# Variants of an antibody Fv against an ApaG domain

The target is an ApaG domain from Verrucomicrobiota: MPLQFEQLPGLSVSVDQVLYLPHLQVPPEKPHPFAYYLSIHNHSDETVTIVGRKWIVTDEGGETLVVEGDGVVGEKPRLEPGQTFSYNSYHVIAEPSIATGTFFGKTSNGKAVYVRVPDFRLELPLV

The starting Fv, numbered sequentially along each chain: VH: QVQLVQSGAEVKKPGASVKVSCKGSGYTFTDNFMHWVRQAPGQRLEWIGEIYPKNGSTKYNQKFKGRVTLTVDISASTAYMELSSLRSEDTAVYYCARGKIGIIPNTLDIWGQGTLVTVSS VL: DVVMTQSPLSLPVTPGEPASISCRSSQSVLEEGWLNALNWYLQKPGQSPQLLIYGASNRASGVPDRFSGSGSGTDFTLKISRVEAEDVGVYYCMQSYQVPYTFGQGTKVEIK

Here is the predicted structure of the unmutated complex.
């Protein structure tokens, strides 16, 4: 049977900031970099290790880019009850987009859990 | 006008603890990471750890894990670094530095003036 | 740990001439395939370090355009197109790709 991930009450994510950084060097095909700052909050009574993430970045035309991998910024944060892990990373886009993210984790008892990131927009400034 | 002002120099004996303060002003203290870095005489800079004042999230250089504790007092806009079980090789200038949100992460854009900690018997 | 290696460690320069400092990391610091987590700092005599370059090539606010950074992955360069007397001090590269963040040995630039 496939591994079934379930929500964990008290495990949440906040989007602290989303910033357009037009002066960074970027790939020519995706000229618009955004930094995002997130906090993963463990207000549950379980210890959770974050083991992976998946991002779906969808432009105005409905085209999607999927980014997934192990850990978060090269780490697998272990969050005891009441702990928070904050970090930042980047998306590069060609067109205004919406970022949809999910983190995957395991409790100390081996239960598979997930938490959704609130959707956030990657908007270009008006000229 | 952004400033990080640190507490004054300390002289300690081996085995003691030291707590260095770093008061931030001219910016929103809770919106930016605070890092700690030291420089022993004639040595390179060495990163100790960071704290996010908004929620207390910390990361430590494993070299200091178990001996260093980073804390904040949000109401005083002050960060603290406490180093315990001091040894003579802990003699260094200790800096706080702001990791400003809004540029590339972990870029240390403003530094405190440094606090000399001397550990001698 | 990512080891950062600078060369030269000492760089005597004549005012008005160019200077170049190399920084090499023991592993790539290229984040997400495009962002180099590499910063440059200057520590002038008797002062705290100050940020010069972030993201390998972006000048910090107030830094003169005679300073430029380049490189990607493991090999990075800081250039000063025309050295001035105020540029003396120790230059450090720093990787912020993975914990613990680490600095190079420093390059002492001085007027000869």
């Amino acid at each position: 049977m496939p591994l079934q991930f379930e929500q964990l009450p008290g495990l949440s994510v906040s989007v602290d900031q989303v910033l357009y950084l037009p002066h960074l060097q970027v790939p020519p095909e995706k000229p618009h970099p955004f930094a995002y700052y997130l906090s993963i909050h463990n207000h549950s009574d379980e210890t959770v290790t974050i083991v992976g993430r998946k991002w779906i970045v969808t432009d105005e035309g409905g085209e999607t880019l999927v980014v997934e991998g192990d850990g978060v910024v090269g780490e697998k944060p272990r969050l005891e009850p009441g702990q928070t892990f904050s970090y930042n990373s980047y998306h590069v886009i060609a067109e205004p987009s919406i970022a949809t993210g999910t983190f995957f984790g395991k409790t100390s008892n081996g239960k598979a859990v997930y938490v959704r990131v609130p959707d956030f927009r990657l908007e270009l400034p008006l000229v | 006008q952004v400033q990080l002002v640190q507490s004054g120099a300390e002289v300690k004996k081996p085995g003691a603890s030291v707590k260095v303060s770093c008061k931030g002003s001219g910016y929103t203290f809770t919106d930016n990471f605070m890092h700690w870095v030291r420089q022993a005489p004639g040595q390179r800079l060495e990163w100790i750890g960071e704290i996010y004042p908004k929620n207390g999230s910390t990361k430590y250089n494993q070299k200091f894990k178990g001996r260093v504790t980073l804390t904040v007092d949000i109401s005083a806009s002050t960060a603290y670094m406490e180093l315990s079980s001091l040894r003579s090789e802990d003699t260094a200038v200790y800096y706080c530095a702001r990791g400003k949100i809004g540029i590339i992460p972990n870029t240390l854009d403003i530094w405190g003036q440094g606090t000399l900690v001397t550990v001698s018997s | 740990d990512v080891v950062m290696t600078q060369s030269p460690l000492s760089l005597p320069v004549t005012p008005g001439e160019p200077a170049s400092i190399s920084c090499r990391s023991s592993q790539s610091v290229l984040e997400e395939g495009w962002l180099n987590a590499l910063n440059w700092y200057l520590q002038k005599p008797g002062q705290s370090p100050q940020l010069l370059i972030y993201g390998a090539s972006n000048r910090a606010s107030g830094v003169p355009d005679r300073f430029s950074g380049s490189g990607s992955g493991t090999d990075f360069t800081l250039k000063i197109s025309r050295v001035e007397a105020e540029d003396v001090g120790v230059y450090y590269c720093m990787q912020s790709y993975q914990v613990p963040y680490t600095f190079g040995q420093g390059t002492k630039v001085e007027i000869k």

All structures and effects on binding are computed, so they are plausible estimates rather than measurements.

## 1. Heavy-chain Ser57

Changing heavy-chain serine 57 to tyrosine is predicted to impair binding. In CDR-H2, the serine hydrogen-bonds to the backbone of target strand residues Thr84 and Ser86. The variant cannot be placed reliably, but a bulky ring probably fits poorly so close to the strand.

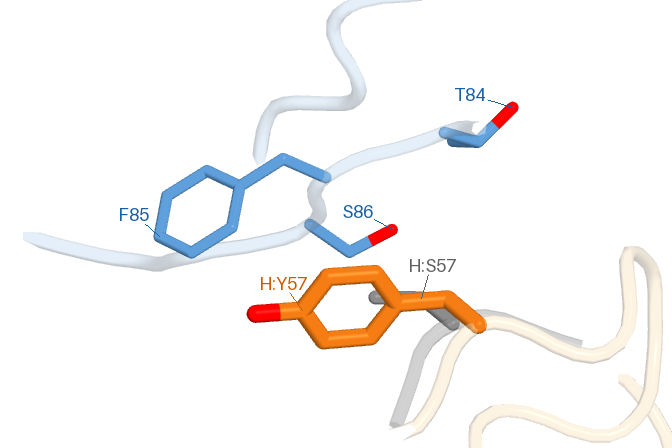
Heavy-chain serine 57 (gray) to tyrosine (orange), overlaid on the earlier pose, with target Thr84, Phe85 and Ser86 (blue). Dashes in these pictures mark polar contacts in a single prediction; the discussion ignores those that don't recur across predictions.

## 2. Heavy-chain Pro105 and light-chain Leu35

Heavy-chain proline 105 to isoleucine, with light-chain leucine 35 to phenylalanine, ranks about level with the start and is not kept. Both original residues rest against target Tyr90, and the proline also meets Asn88. The variant's placement is uncertain, so contacts cannot explain the tie.

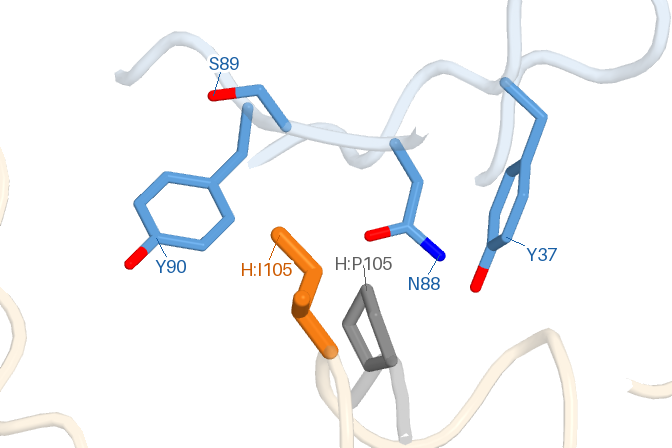
Heavy-chain proline 105 to isoleucine, with target Tyr37, Asn88 and Tyr90.

## 3. Light-chain Trp34

The design ranks worse on changing light-chain tryptophan 34 to methionine. This CDR-L1 ring covers a hydrophobic target patch of Leu24, Val26, Pro27, Pro33, Tyr90 and Val92. No dependable pose emerges for methionine, which is presumably too narrow to span it.

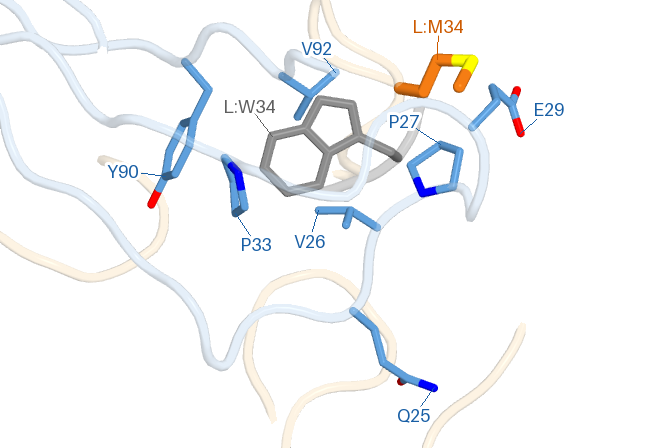
Light-chain tryptophan 34 to methionine, with target Val26, Pro27, Tyr90 and Val92.

## 4. Heavy-chain Asn55

Changing heavy-chain asparagine 55 to glutamine is predicted to improve binding greatly, giving a new running best. The CDR-H2 asparagine hydrogen-bonds to target Ser39 and Ser86, whereas glutamine, one carbon longer, bonds to Ser14 and Asp16. Heavy-chain Tyr52 also gains a hydrogen bond to target Gln17, so the benefit may involve the whole loop settling differently.

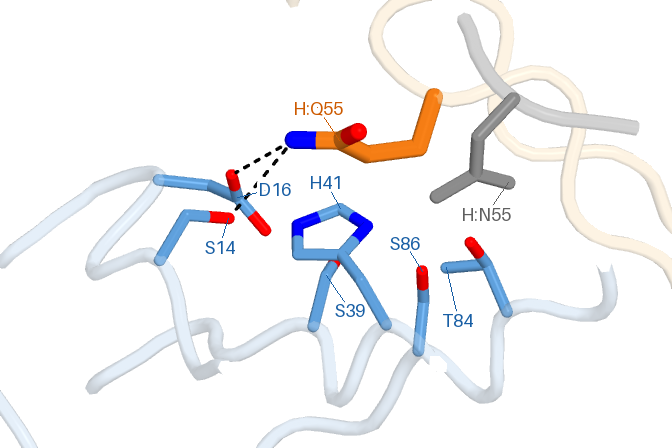
Heavy-chain asparagine 55 to glutamine, with target Ser14, Asp16, Ser39 and Ser86.

## 5. Heavy-chain Asp31 and light-chain Glu32

Together, heavy-chain aspartate 31 to isoleucine and light-chain glutamate 32 to serine rank far worse than the running best. The aspartate lies against target Gln17 and makes a backbone hydrogen bond to it, while isoleucine only grazes it. The light-chain residue trades a marginal contact with target Ser89 for one with Tyr90. The pose shifts, costing heavy-chain Tyr52 and Gln55 a hydrogen bond each, and either change could be responsible.

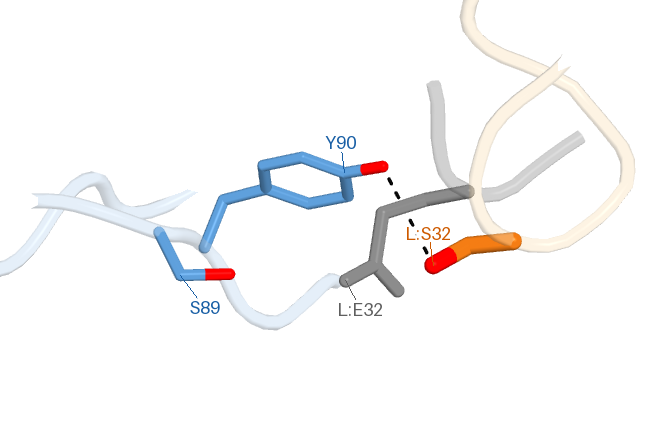
Light-chain glutamate 32 to serine, with target Ser89 and Tyr90.

## 6. Light-chain Glu31

Changing light-chain glutamate 31 to phenylalanine leaves predicted binding essentially unchanged, and the running best stands. The glutamate has no stable partner here. The ring reaches target Val73, but this hydrophobic contact appears to add little.

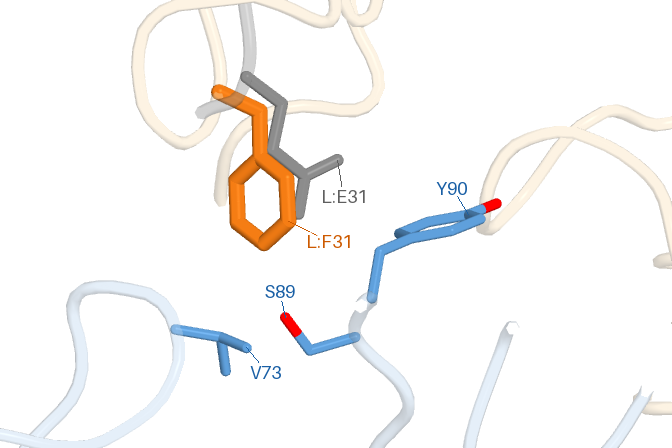
Light-chain glutamate 31 to phenylalanine, with target Val73, Ser89 and Tyr90.

## 7. Heavy-chain Ser57 and Pro105

This step pairs two heavy-chain changes, serine 57 to leucine and proline 105 to isoleucine, and is predicted to impair binding severely. Leucine lacks the hydroxyl that bonds to target Ser86, and isoleucine replaces a rigid ring seated on target Asn88 and Tyr90. The pose is unreliable and the effects cannot be separated, although steps 1 and 2 cast more suspicion on losing the serine.

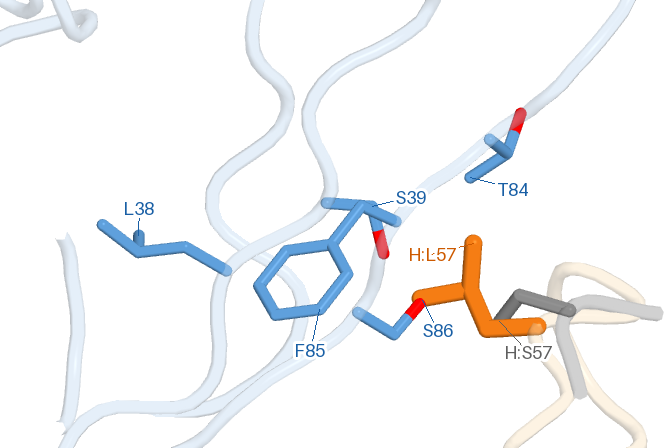
Heavy-chain serine 57 to leucine, overlaid on the earlier pose, with target Thr84, Phe85 and Ser86.

## 8. Heavy-chain Asp31

Heavy-chain aspartate 31 to serine ranks worse. This CDR-H1 position keeps its backbone hydrogen bond to target Gln17 but no longer packs against it, suggesting that the aspartate side chain itself contributes.

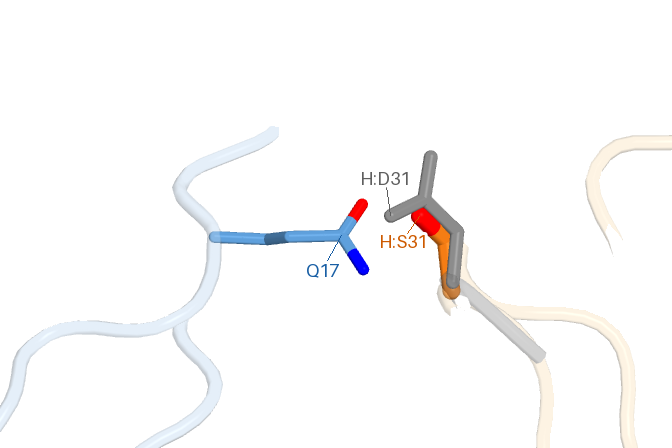
Heavy-chain aspartate 31 to serine, with target Gln17.

## 9. Heavy-chain Lys100

With the change of heavy-chain lysine 100 to alanine, the design ranks better and becomes the running best. The CDR-H3 lysine has no consistent contact, whereas alanine makes a backbone hydrogen bond to target Tyr37. Heavy-chain Asn106 gains a hydrogen bond to target Asn88, and heavy-chain Phe33 meets target Ser86. Removing a long, charged side chain may let the loops sit closer.

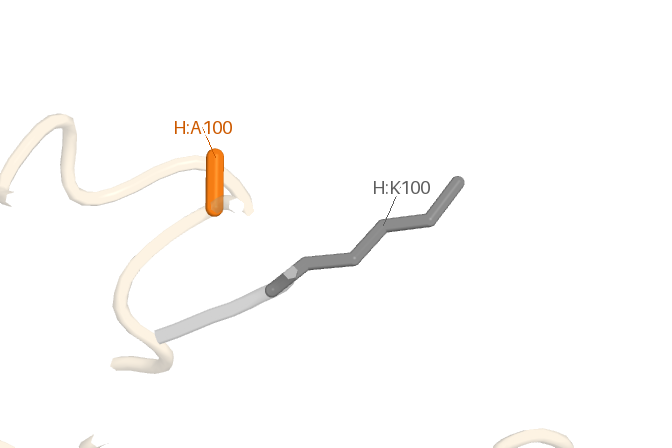
Heavy-chain lysine 100 to alanine, with no target residue near enough to be drawn.

## 10. Heavy-chain Gln55 and light-chain Tyr54

Combining heavy-chain glutamine 55 to glutamate with light-chain tyrosine 54 to phenylalanine is predicted to impair binding. Glutamate puts a negative charge beside target Asp16, where glutamine forms a hydrogen bond. The light-chain framework position loses only a faint contact with target Leu24. Repulsion is the likelier cause, though neither change is tested alone.

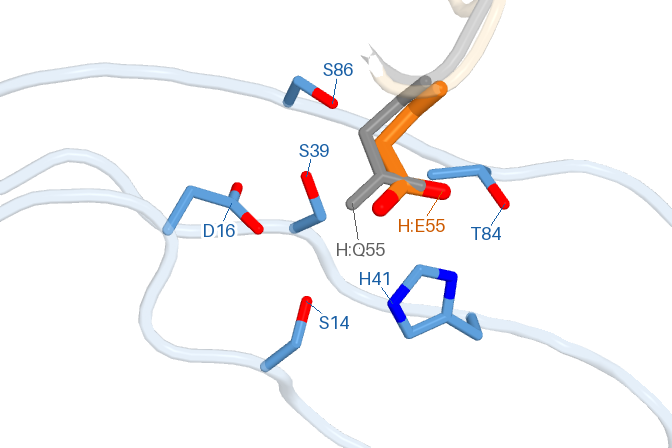
Heavy-chain glutamine 55 to glutamate, with target Asp16, Ser39 and His41.

## 11. Heavy-chain Gln55

Heavy-chain glutamine 55 to threonine ranks about the same, so glutamine stays. Threonine gives up target Asp16 but touches Thr84 and hydrogen-bonds to Ser86, while heavy-chain Ser57 bonds to the backbone of both. This network apparently compensates. It resembles that of the starting asparagine, however, so contacts only partly explain step 4.

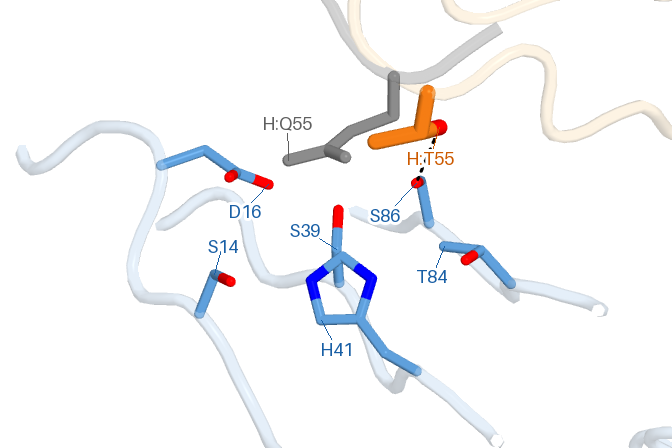
Heavy-chain glutamine 55 to threonine, with target Asp16, Thr84 and Ser86.

## 12. Light-chain Trp34

Changing light-chain tryptophan 34 to isoleucine ranks far worse. Tryptophan covers target Leu24, Val26, Pro27, Tyr90 and Val92, of which isoleucine retains only Pro27. Heavy-chain Pro105 also loses target Tyr37 and Tyr90. As with methionine, hydrophobicity seems insufficient without the broad ring.

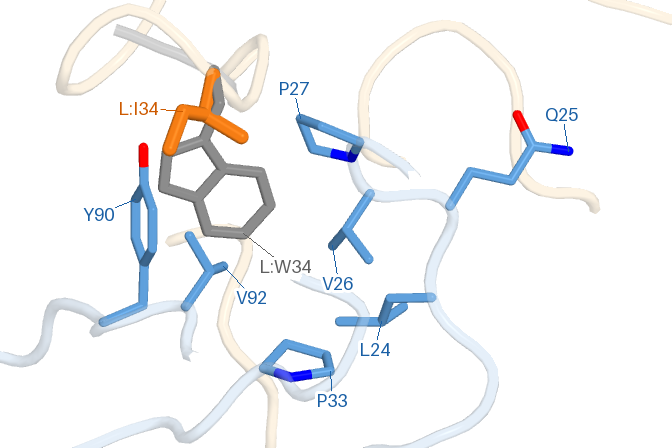
Light-chain tryptophan 34 to isoleucine, with target Leu24, Pro27, Tyr90 and Val92.

## 13. Heavy-chain Tyr52 and Lys59

In the heavy chain, tyrosine 52 to histidine plus lysine 59 to phenylalanine is predicted to impair binding sharply. The tyrosine hydrogen-bonds to target Gln17 and lies against Asp16 and Ser86. The lysine forms a salt bridge with target Glu75 and bonds to the Ser86 backbone. Histidine is shorter than tyrosine and phenylalanine is uncharged, so both sets of contacts may suffer, but there is no trustworthy pose to confirm this.

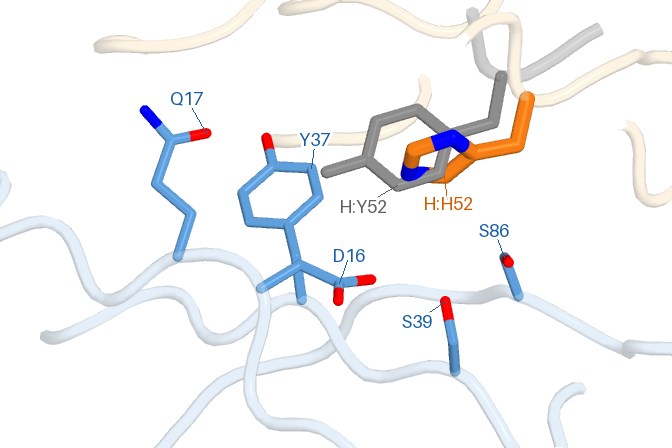
Heavy-chain tyrosine 52 to histidine, with target Asp16, Gln17 and Ser86.

## 14. Heavy-chain Ile104 and light-chain Glu31

Heavy-chain isoleucine 104 to alanine, together with light-chain glutamate 31 to phenylalanine, ranks better and is kept. Isoleucine packs against target Leu24, which alanine only brushes. The glutamate by now contacts target Ser89 and Tyr90, and phenylalanine keeps only the latter. Light-chain Trp34 gains target Gln25, while light-chain Glu32 loses a salt bridge to target Arg53. These contacts do not clearly explain the gain, and the neutral step 6 uses a different background, so neither change can take sole credit.

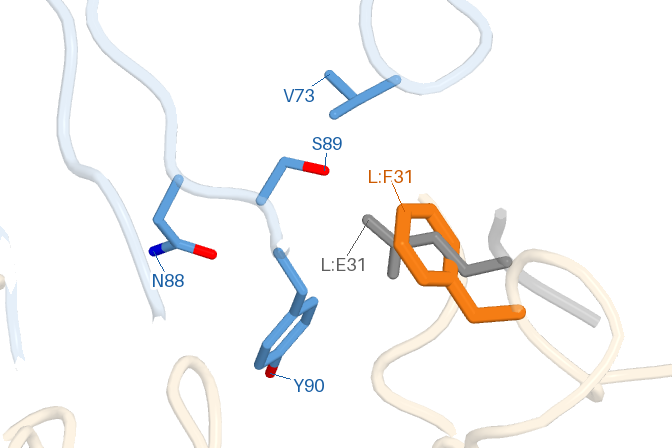
Light-chain glutamate 31 to phenylalanine, with target Val73, Ser89 and Tyr90.

## Final design and target preferences

The overall best carries the changes from steps 4, 9 and 14, has a confidently predicted interface and ranks far better than the start: VH: QVQLVQSGAEVKKPGASVKVSCKGSGYTFTDNFMHWVRQAPGQRLEWIGEIYPKQGSTKYNQKFKGRVTLTVDISASTAYMELSSLRSEDTAVYYCARGAIGIAPNTLDIWGQGTLVTVSS VL: DVVMTQSPLSLPVTPGEPASISCRSSQSVLFEGWLNALNWYLQKPGQSPQLLIYGASNRASGVPDRFSGSGSGTDFTLKISRVEAEDVGVYYCMQSYQVPYTFGQGTKVEIK

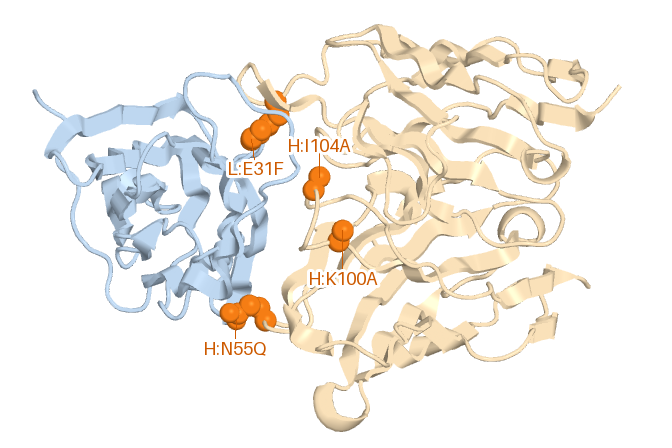
The final complex, with the target pale blue, the binder pale orange and side chains that differ from the start as orange spheres.

The predictions favor a broad aromatic, tryptophan, at light-chain 34 over the hydrophobic patch around target Val26 and Tyr90. Along the target's polar strands, they favor heavy-chain hydrogen bonders: a small serine at 57, glutamine or threonine at 55, and aspartate at 31. Heavy-chain Tyr52 and Lys59, tested only together, appear worth keeping opposite target Gln17 and Glu75. Alanine is preferred to lysine at heavy-chain 100, and alanine at heavy-chain 104 is favored jointly with light-chain Phe31.

They disfavor smaller side chains at light-chain 34, bulk at heavy-chain 57 and, probably, a negative charge facing target Asp16.